# Side-chain replacements in a minibinder against a bacteriophage protein

A tyrosine at the end of a helix marks the binding site on this target, a bacteriophage protein from Enterobacterales. The helices of a 94-residue minibinder gather around its ring. None of the binders described here has been made or assayed; structures and outcomes alike are computed.

Target sequence: MISSKEMLDFARGSYSKFDAAGYICLSEEVEYRTCARSAYYALYHYLKSIADKLPGSYEDVSSHEKVIRKLLNSGDPKLMDLAQKMISTRKTRVRADYHIDKNFGKSEAYKILRIVEKIFKDAELSEGEVLDS

Starting binder: MEEAKKIYEEIKELLKELVELSKDYDPKDEEKVEYFEDVALEYSNRIKELDDLVEDEDEFYNKLDMLEEKYHVDSKFVHVIIDRMIIKKKKENN

Structure prediction before any mutation:
Amino acid sequence: MISSKEMLDFARGSYSKFDAAGYICLSEEVEYRTCARSAYYALYHYLKSIADKLPGSYEDVSSHEKVIRKLLNSGDPKLMDLAQKMISTRKTRVRADYHIDKNFGKSEAYKILRIVEKIFKDAELSEGEVLDS
Amino acid sequence: MEEAKKIYEEIKELLKELVELSKDYDPKDEEKVEYFEDVALEYSNRIKELDDLVEDEDEFYNKLDMLEEKYHVDSKFVHVIIDRMIIKKKKENN
């Protein structure tokens, strides 16, 4: 089973292949779309692990939407903020997956990667602080 | 029957076909590759057509996520093939 951290590391690798000489010439847009897709799914799996512990039952919605709704309805401002970030990054993933006729650039991949990296970094710091208390 | 509903049913049938084709996908078999790509292009085009008709894109893509979950689609595989088609068409235009 691949962890959400391993998936984020894969997304970072897709983004940084851009700098390798000769490696990136024909697949740059595919690399950017892959980065965005992988970063989103890294976030989704992380947030799902949190949302699965929250109350709420939602029928006739996707697993993605279920996670968002549980976080939004949690009453915890931190979890509600994470839900908003999941909503934003999901829209980027939709463009990466389905808007094949439109350009998908480096800046779009960079934005989603930075959002997810900060969430994971903040999560690591919070876990350390809680355990130390 | 609403036009949107008809397109959604077409998307469902195309996805089922993509799932079946992915089971014996062989990148060395040019006929299988070309047929898979033709179906994937039609799938993407129908999604674009329906996206243009809906007022609520978020609800549409939620339903599309549900559909892919129902058929156990490994979205990385299907979308990798779609991505390869994008690259191939861009190279032909150069």
């Amino acid at each position: 089973m691949i962890s959400s951290k391993e998936m984020l590391d894969f997304a970072r690798g897709s983004y940084s292949k851009f700098d390798a000489a000769g490696y990136i010439c024909l697949s740059e847009e595919v690399e950017y779309r892959t980065c965005a897709r992988s970063a989103y799914y890294a976030l989704y799996h992380y947030l799902k692990s949190i949302a699965d512990k929250l109350p709420g039952s939602y029928e006739d919605v996707s697993s993605h939407e279920k996670v968002i709704r549980k976080l939004l309805n949690s009453g915890d401002p931190k979890l509600m903020d994470l839900a908003q970030k999941m909503i934003s990054t999901r829209k980027t993933r939709v463009r990466a997956d389905y808007h094949i006729d439109k350009n998908f650039g480096k800046s779009e991949a960079y934005k989603i990667l930075r959002i997810v990296e900060k969430i994971f970094k903040d999560a690591e710091l919070s876990e350390g602080e809680v355990l130390d208390s | 029957m609403e036009e949107a509903k008809k397109i959604y049913e077409e998307i469902k049938e195309l996805l089922k076909e993509l799932v079946e084709l992915s089971k014996d996908y062989d990148p060395k078999d040019e006929e299988k590759v070309e047929y898979f790509e033709d179906v994937a292009l039609e799938y993407s085009n129908r999604i674009k057509e329906l996206d243009d008709l809906v007022e609520d894109e978020d609800e549409f893509y939620n339903k599309l996520d549900m559909l892919e979950e129902k058929y156990h689609v490994d979205s990385k595989f299907v979308h990798v093939i779609i991505d390869r088609m994008i690259i191939k068409k861009k190279k032909e235009n150069n």

That tyrosine is target Y98. Binder helix 2 lies against it and the following loop, helix 3 extends toward the target segment from D60 to E65, and helix 4 reaches target E29, V30 and R37. Each design modifies the incumbent, the best binder so far, and is compared with it.

## 1. L64T

Binder L64, in helix 3, rests against target Y98. The threonine variant is predicted to lose affinity and is set aside. It cannot be placed reliably on the target, so its contacts are unknown; a shorter, polar side chain probably covers the ring less well.

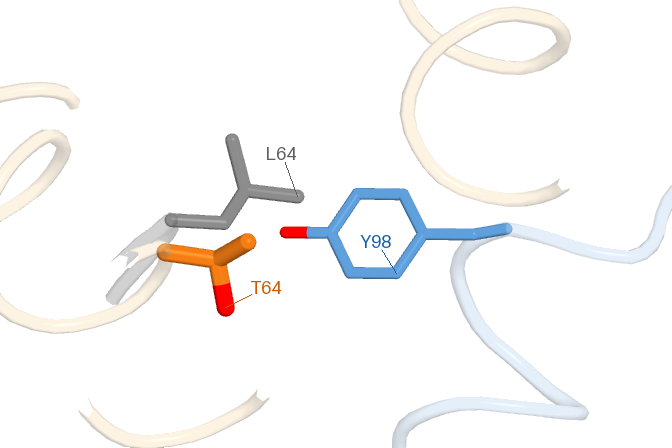
L64T beside target Y98, with the old side chain gray, the new one orange and the target blue. Here and below, any dashes link polar atoms that lie close in one sampled model; the text counts only contacts that most of the models share.

## 2. K91Q

Binder K91, in helix 4, makes no lasting contact with the target. The K91Q variant's predicted affinity is about the same, and the incumbent stays. Glutamine only grazes target L26, while binder H79 loses its hydrogen bond to the target D97 backbone. The position appears peripheral.

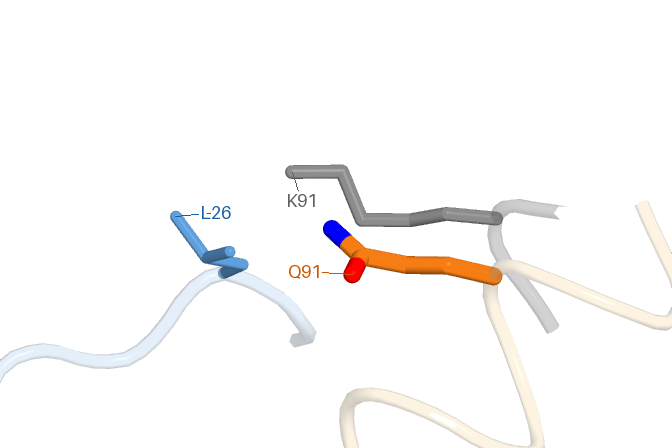
K91Q with target L26.

## 3. D65E

Binder D65, in helix 3, touches target H64 and forms salt bridges with target R90 and R93. With D65E, modelled affinity holds steady, and the replacement is not adopted. Glutamate keeps those partners and hydrogen-bonds to target S62, but the bond from binder D51 to target H99 disappears. The charge is conserved, and gains and losses may cancel.

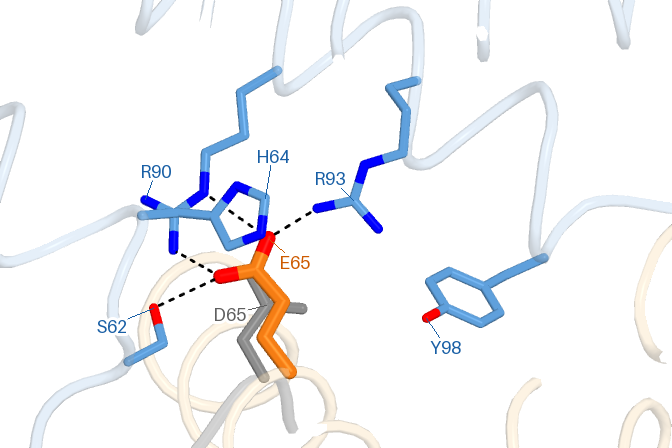
D65E among target S62, H64, R90, R93 and Y98.

## 4. D58N

Binder D58, in helix 3, only brushes target K91. What D58N produces is tighter predicted binding, and this design becomes the incumbent. Asparagine hydrogen-bonds to target R90, and binder E57 settles against target K91. These gains seem to outweigh the removal of a negative charge and the loss of binder H79's backbone bond to target D97.

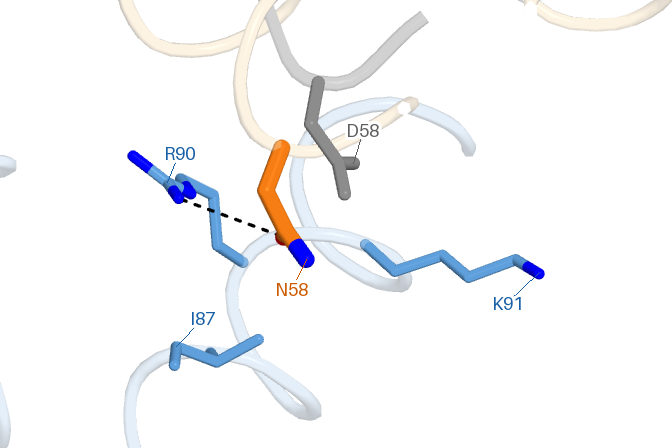
D58N near target I87, R90 and K91.

## 5. S44T

Binder S44, in helix 2, lies against target I100. The change to threonine tightens the computed hold on the target and is carried forward with D58N. T44 touches both target Y98 and I100, suggesting that its extra methyl group fills a small nonpolar space between them.

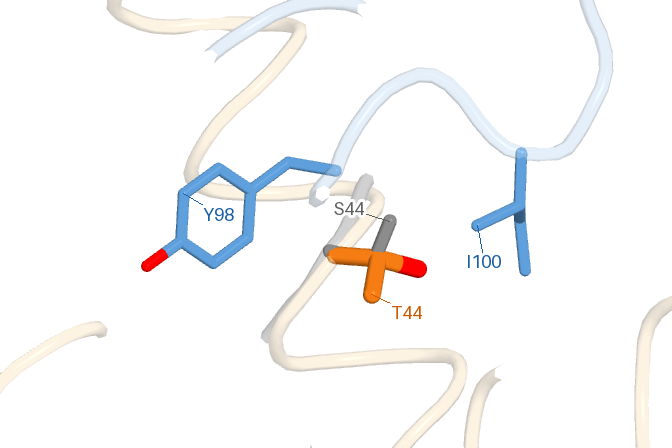
S44T with target Y98 and I100.

## 6. K48H

Binder K48, in helix 2, touches target H99 and forms a salt bridge with target D101. The model indicates that K48H leaves the interface about as strong, so lysine stays. Histidine hydrogen-bonds to target H99 and contacts target K102, plausibly compensating for the lost ion pair.

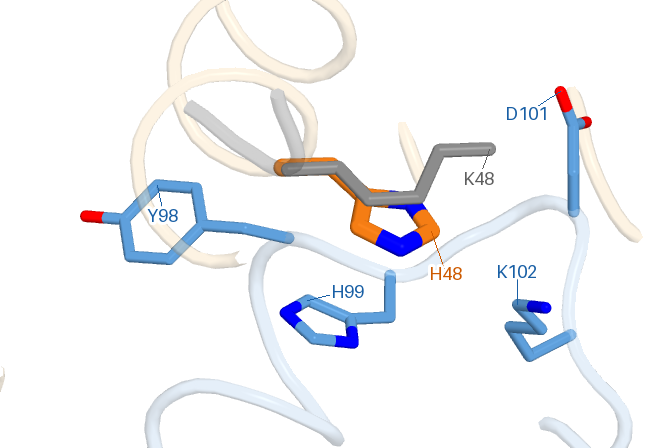
K48H near target Y98, H99, D101 and K102.

## 7. F60W

Binder F60, in helix 3, has no persistent target partner. The F60W variant is expected to lose affinity and is dropped. Tryptophan does not engage the target either, yet binder T44 loses its packing against target I100, as does binder E68 against target Y98. The larger ring may act indirectly, by disturbing the binder's own helices.

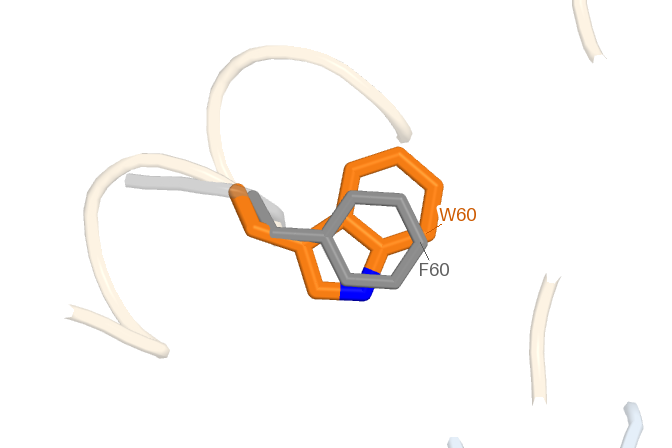
F60W, with no target residue near enough to draw.

## 8. E69F

Binder E69, in helix 3, touches target S62 and hydrogen-bonds to the side chain and backbone of target S63. The E69F variant's predicted affinity decreases sharply, and the incumbent stands. No dependable binding arrangement emerges. Phenylalanine cannot accept those hydrogen bonds, which is the likely cost.

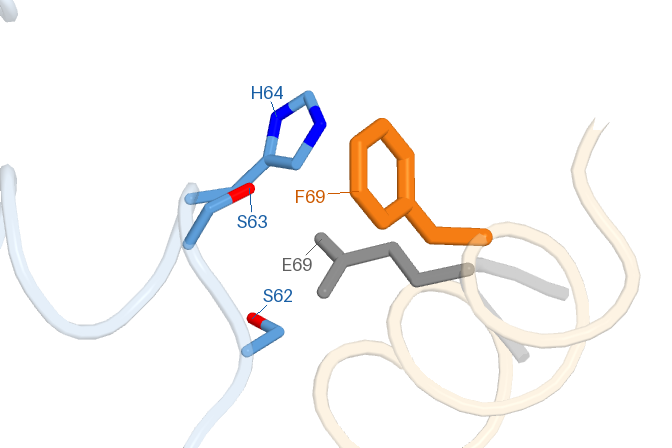
E69F laid onto the earlier design's pose, beside target S62, S63 and H64.

## 9. E69M

The same binder glutamate, bonded to target S63, now becomes methionine. Through this replacement, modelled affinity falls steeply, and E69 is retained. The binder's placement is again uncertain. Since a flexible chain suffers much as a rigid ring does, the missing carboxylate is a likelier cause than shape.

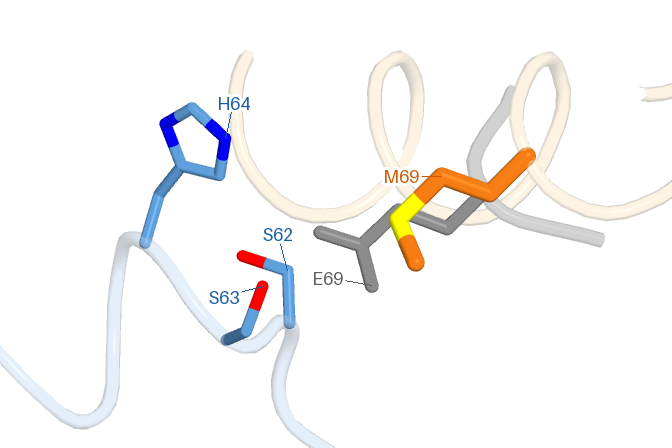
E69M with target S62, S63 and H64.

## 10. E68H

Binder E68, in helix 3, lies against target Y98 and hydrogen-bonds to it. E68H yields weaker predicted binding and is not kept. Histidine scarcely reaches the tyrosine, the binder shifts, and binder E57 loses its salt bridge with target K91. The shorter, stiffer side chain presumably cannot reproduce glutamate's bonding geometry.

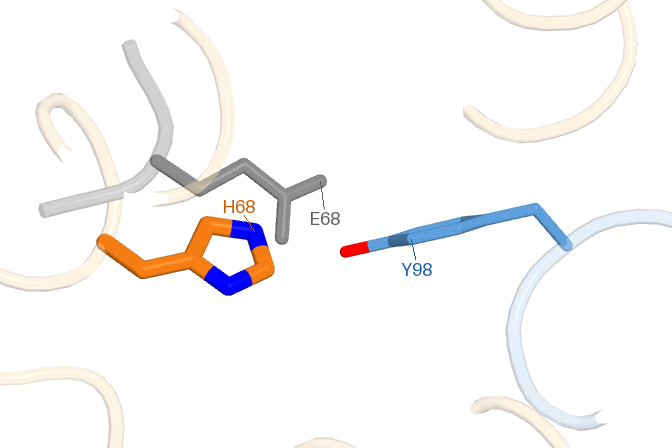
E68H beside target Y98.

## 11. T44Y, F60W and R84N

Binder T44 touches target Y98 and I100, whereas binder F60 and R84 (helix 4) have no steady partners. The combined change leaves a much looser computed hold and is discarded. Y44 keeps the same neighbours, and W60 and N84 remain unengaged, but binder K48 and D51 lose contacts with target H99. Crowding is plausible, though F60W is already unfavorable alone and the blame cannot be apportioned.

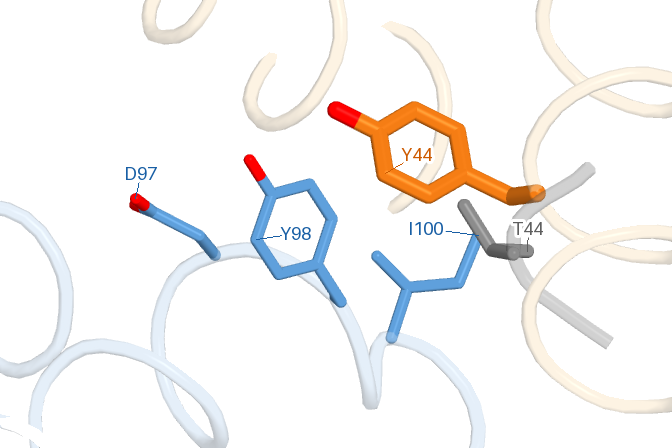
T44Y with target D97, Y98 and I100.

## 12. T44Y, M66K and K90R

Binder T44 sits against target Y98 and I100, binder M66 (helix 3) covers target D60 to S62, and binder K90 (helix 4) pairs with target E29. According to the model, these replacements greatly weaken the interface, and none is kept. The binder shifts: Y44 and K66 hydrogen-bond to the backbones of target D97 and D60, respectively, and binder R90 touches target S27. Lost salt bridges with target E29 and K91 may outweigh the new bonds, but no single cause is isolated.

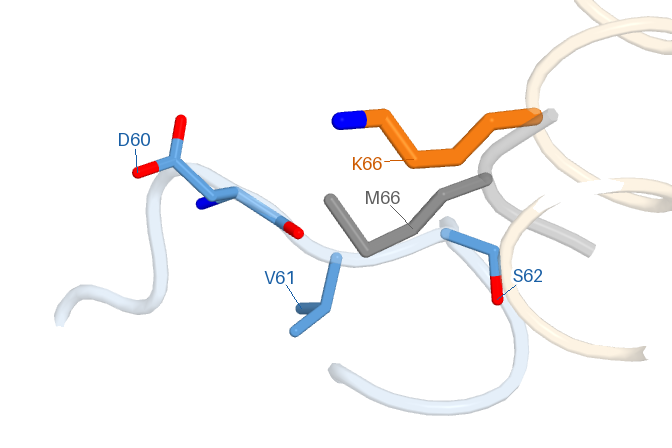
M66K with target D60, V61 and S62.

## 13. E37L, T44Y and H79L

Binder E37 (helix 2) has no stable target contact, binder T44 touches target Y98 and I100, and binder H79 (helix 4) touches target D97 and Y98. This variant is predicted to lose affinity, leaving the incumbent in place. In a shifted pose, L37 stays unengaged, Y44 loses target I100, and L79 meets target T34. Every design with T44Y has fared poorly, which suggests limited room there, although tyrosine is never examined alone.

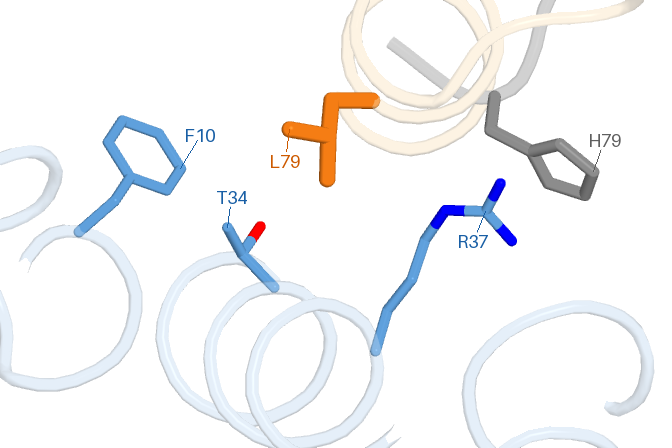
H79L near target F10, T34 and R37, with the old binder laid onto the new pose.

## 14. D65E, H79L and K90R

In the incumbent, binder D65 pairs with target R93, binder H79 rests on target D97 and Y98, and binder K90 pairs with target E29. The variant's predicted affinity increases greatly, and all three replacements are carried forward.

The binder repositions, seating L79 against target Y15, F18, I24 and T34. Binder E65 hydrogen-bonds to target S62 and forms a salt bridge with target R90, while binder R90 merely skims target S27. Binder E68 gains a salt bridge with target R93, and binder D83 loses one with target R37. Burying leucine in a largely hydrophobic patch is an attractive explanation. However, D65E alone is neutral, and H79L and K90R each appear in a poorer design, so the credit belongs to the combination.

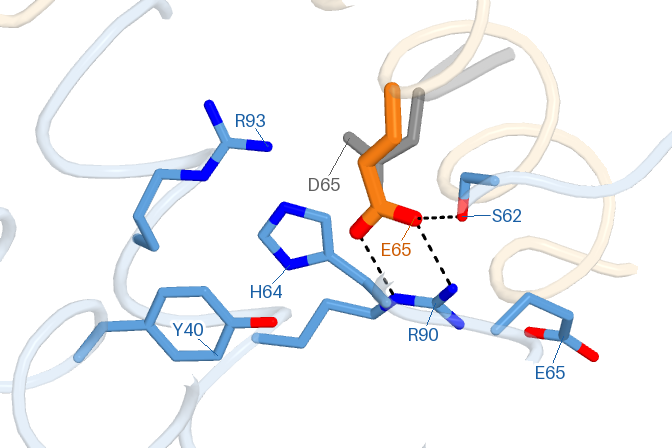
D65E among target Y40, S62, H64, E65, R90 and R93.

## 15. I82W

Binder I82, in helix 4, fits against target V30, R33 and D97. With I82W, modelled affinity falls markedly, so isoleucine stays. Tryptophan contacts target D97 and Y98, and packing is lost elsewhere at target Y23, Y98 and H99. The indole is probably too large for the space isoleucine occupies.

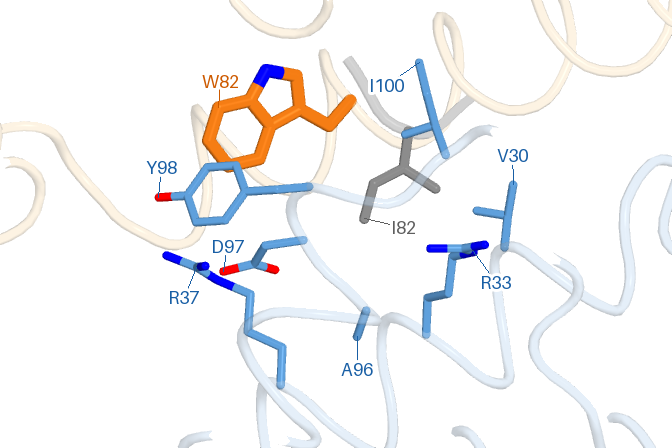
I82W with target residues including V30, R33, D97 and Y98.

## 16. P27A, Y61W and N62R

Binder P27, in a loop, touches target Y23. In helix 3, binder Y61 lies across target R90, K91 and V94, and binder N62 hydrogen-bonds to the side chain and backbone of target S62. Together the replacements produce far weaker predicted binding and are rejected. Without a trustworthy pose, the contacts cannot explain the loss or assign it to one replacement.

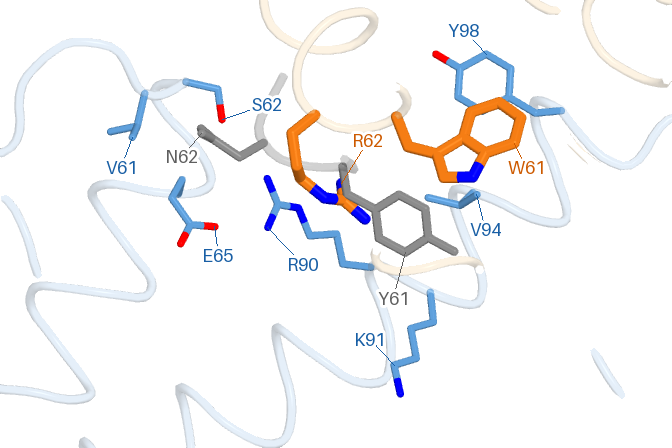
N62R and Y61W near target V61, S62, E65, R90, K91, V94 and Y98.

## The resulting binder and its interface

Design 14 is the best overall, carrying S44T, D58N, D65E, H79L and K90R. It is predicted to bind far better than the starting binder, and its interface is modelled with confidence.

Final binder: MEEAKKIYEEIKELLKELVELSKDYDPKDEEKVEYFEDVALEYTNRIKELDDLVEDENEFYNKLEMLEEKYHVDSKFVLVIIDRMIIKKRKENN

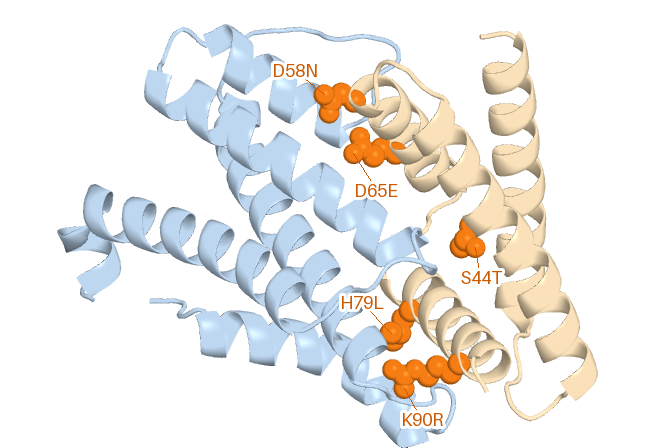
The whole final complex, with the target pale blue, the binder pale orange and side chains that differ from the start as orange spheres.

The predictions favor close packing around target Y98, with threonine at binder position 44, leucine at 64 and a hydrogen-bonding glutamate at 68. Target S62 and S63 appear to want polar partners, most clearly binder E69, supported by binder N62 and E65. Acidic binder residues at 57, 65 and 68 complement target K91, R90 and R93. On helix 4, the favored arrangement puts medium-sized aliphatic side chains at 79 and 82, with L79 reaching the hydrophobic patch when accompanied by D65E and K90R.

The predictions argue against nonpolar replacements at binder position 69, threonine at 64, histidine at 68, tryptophan at 60 or 82 and, less certainly, tyrosine at 44.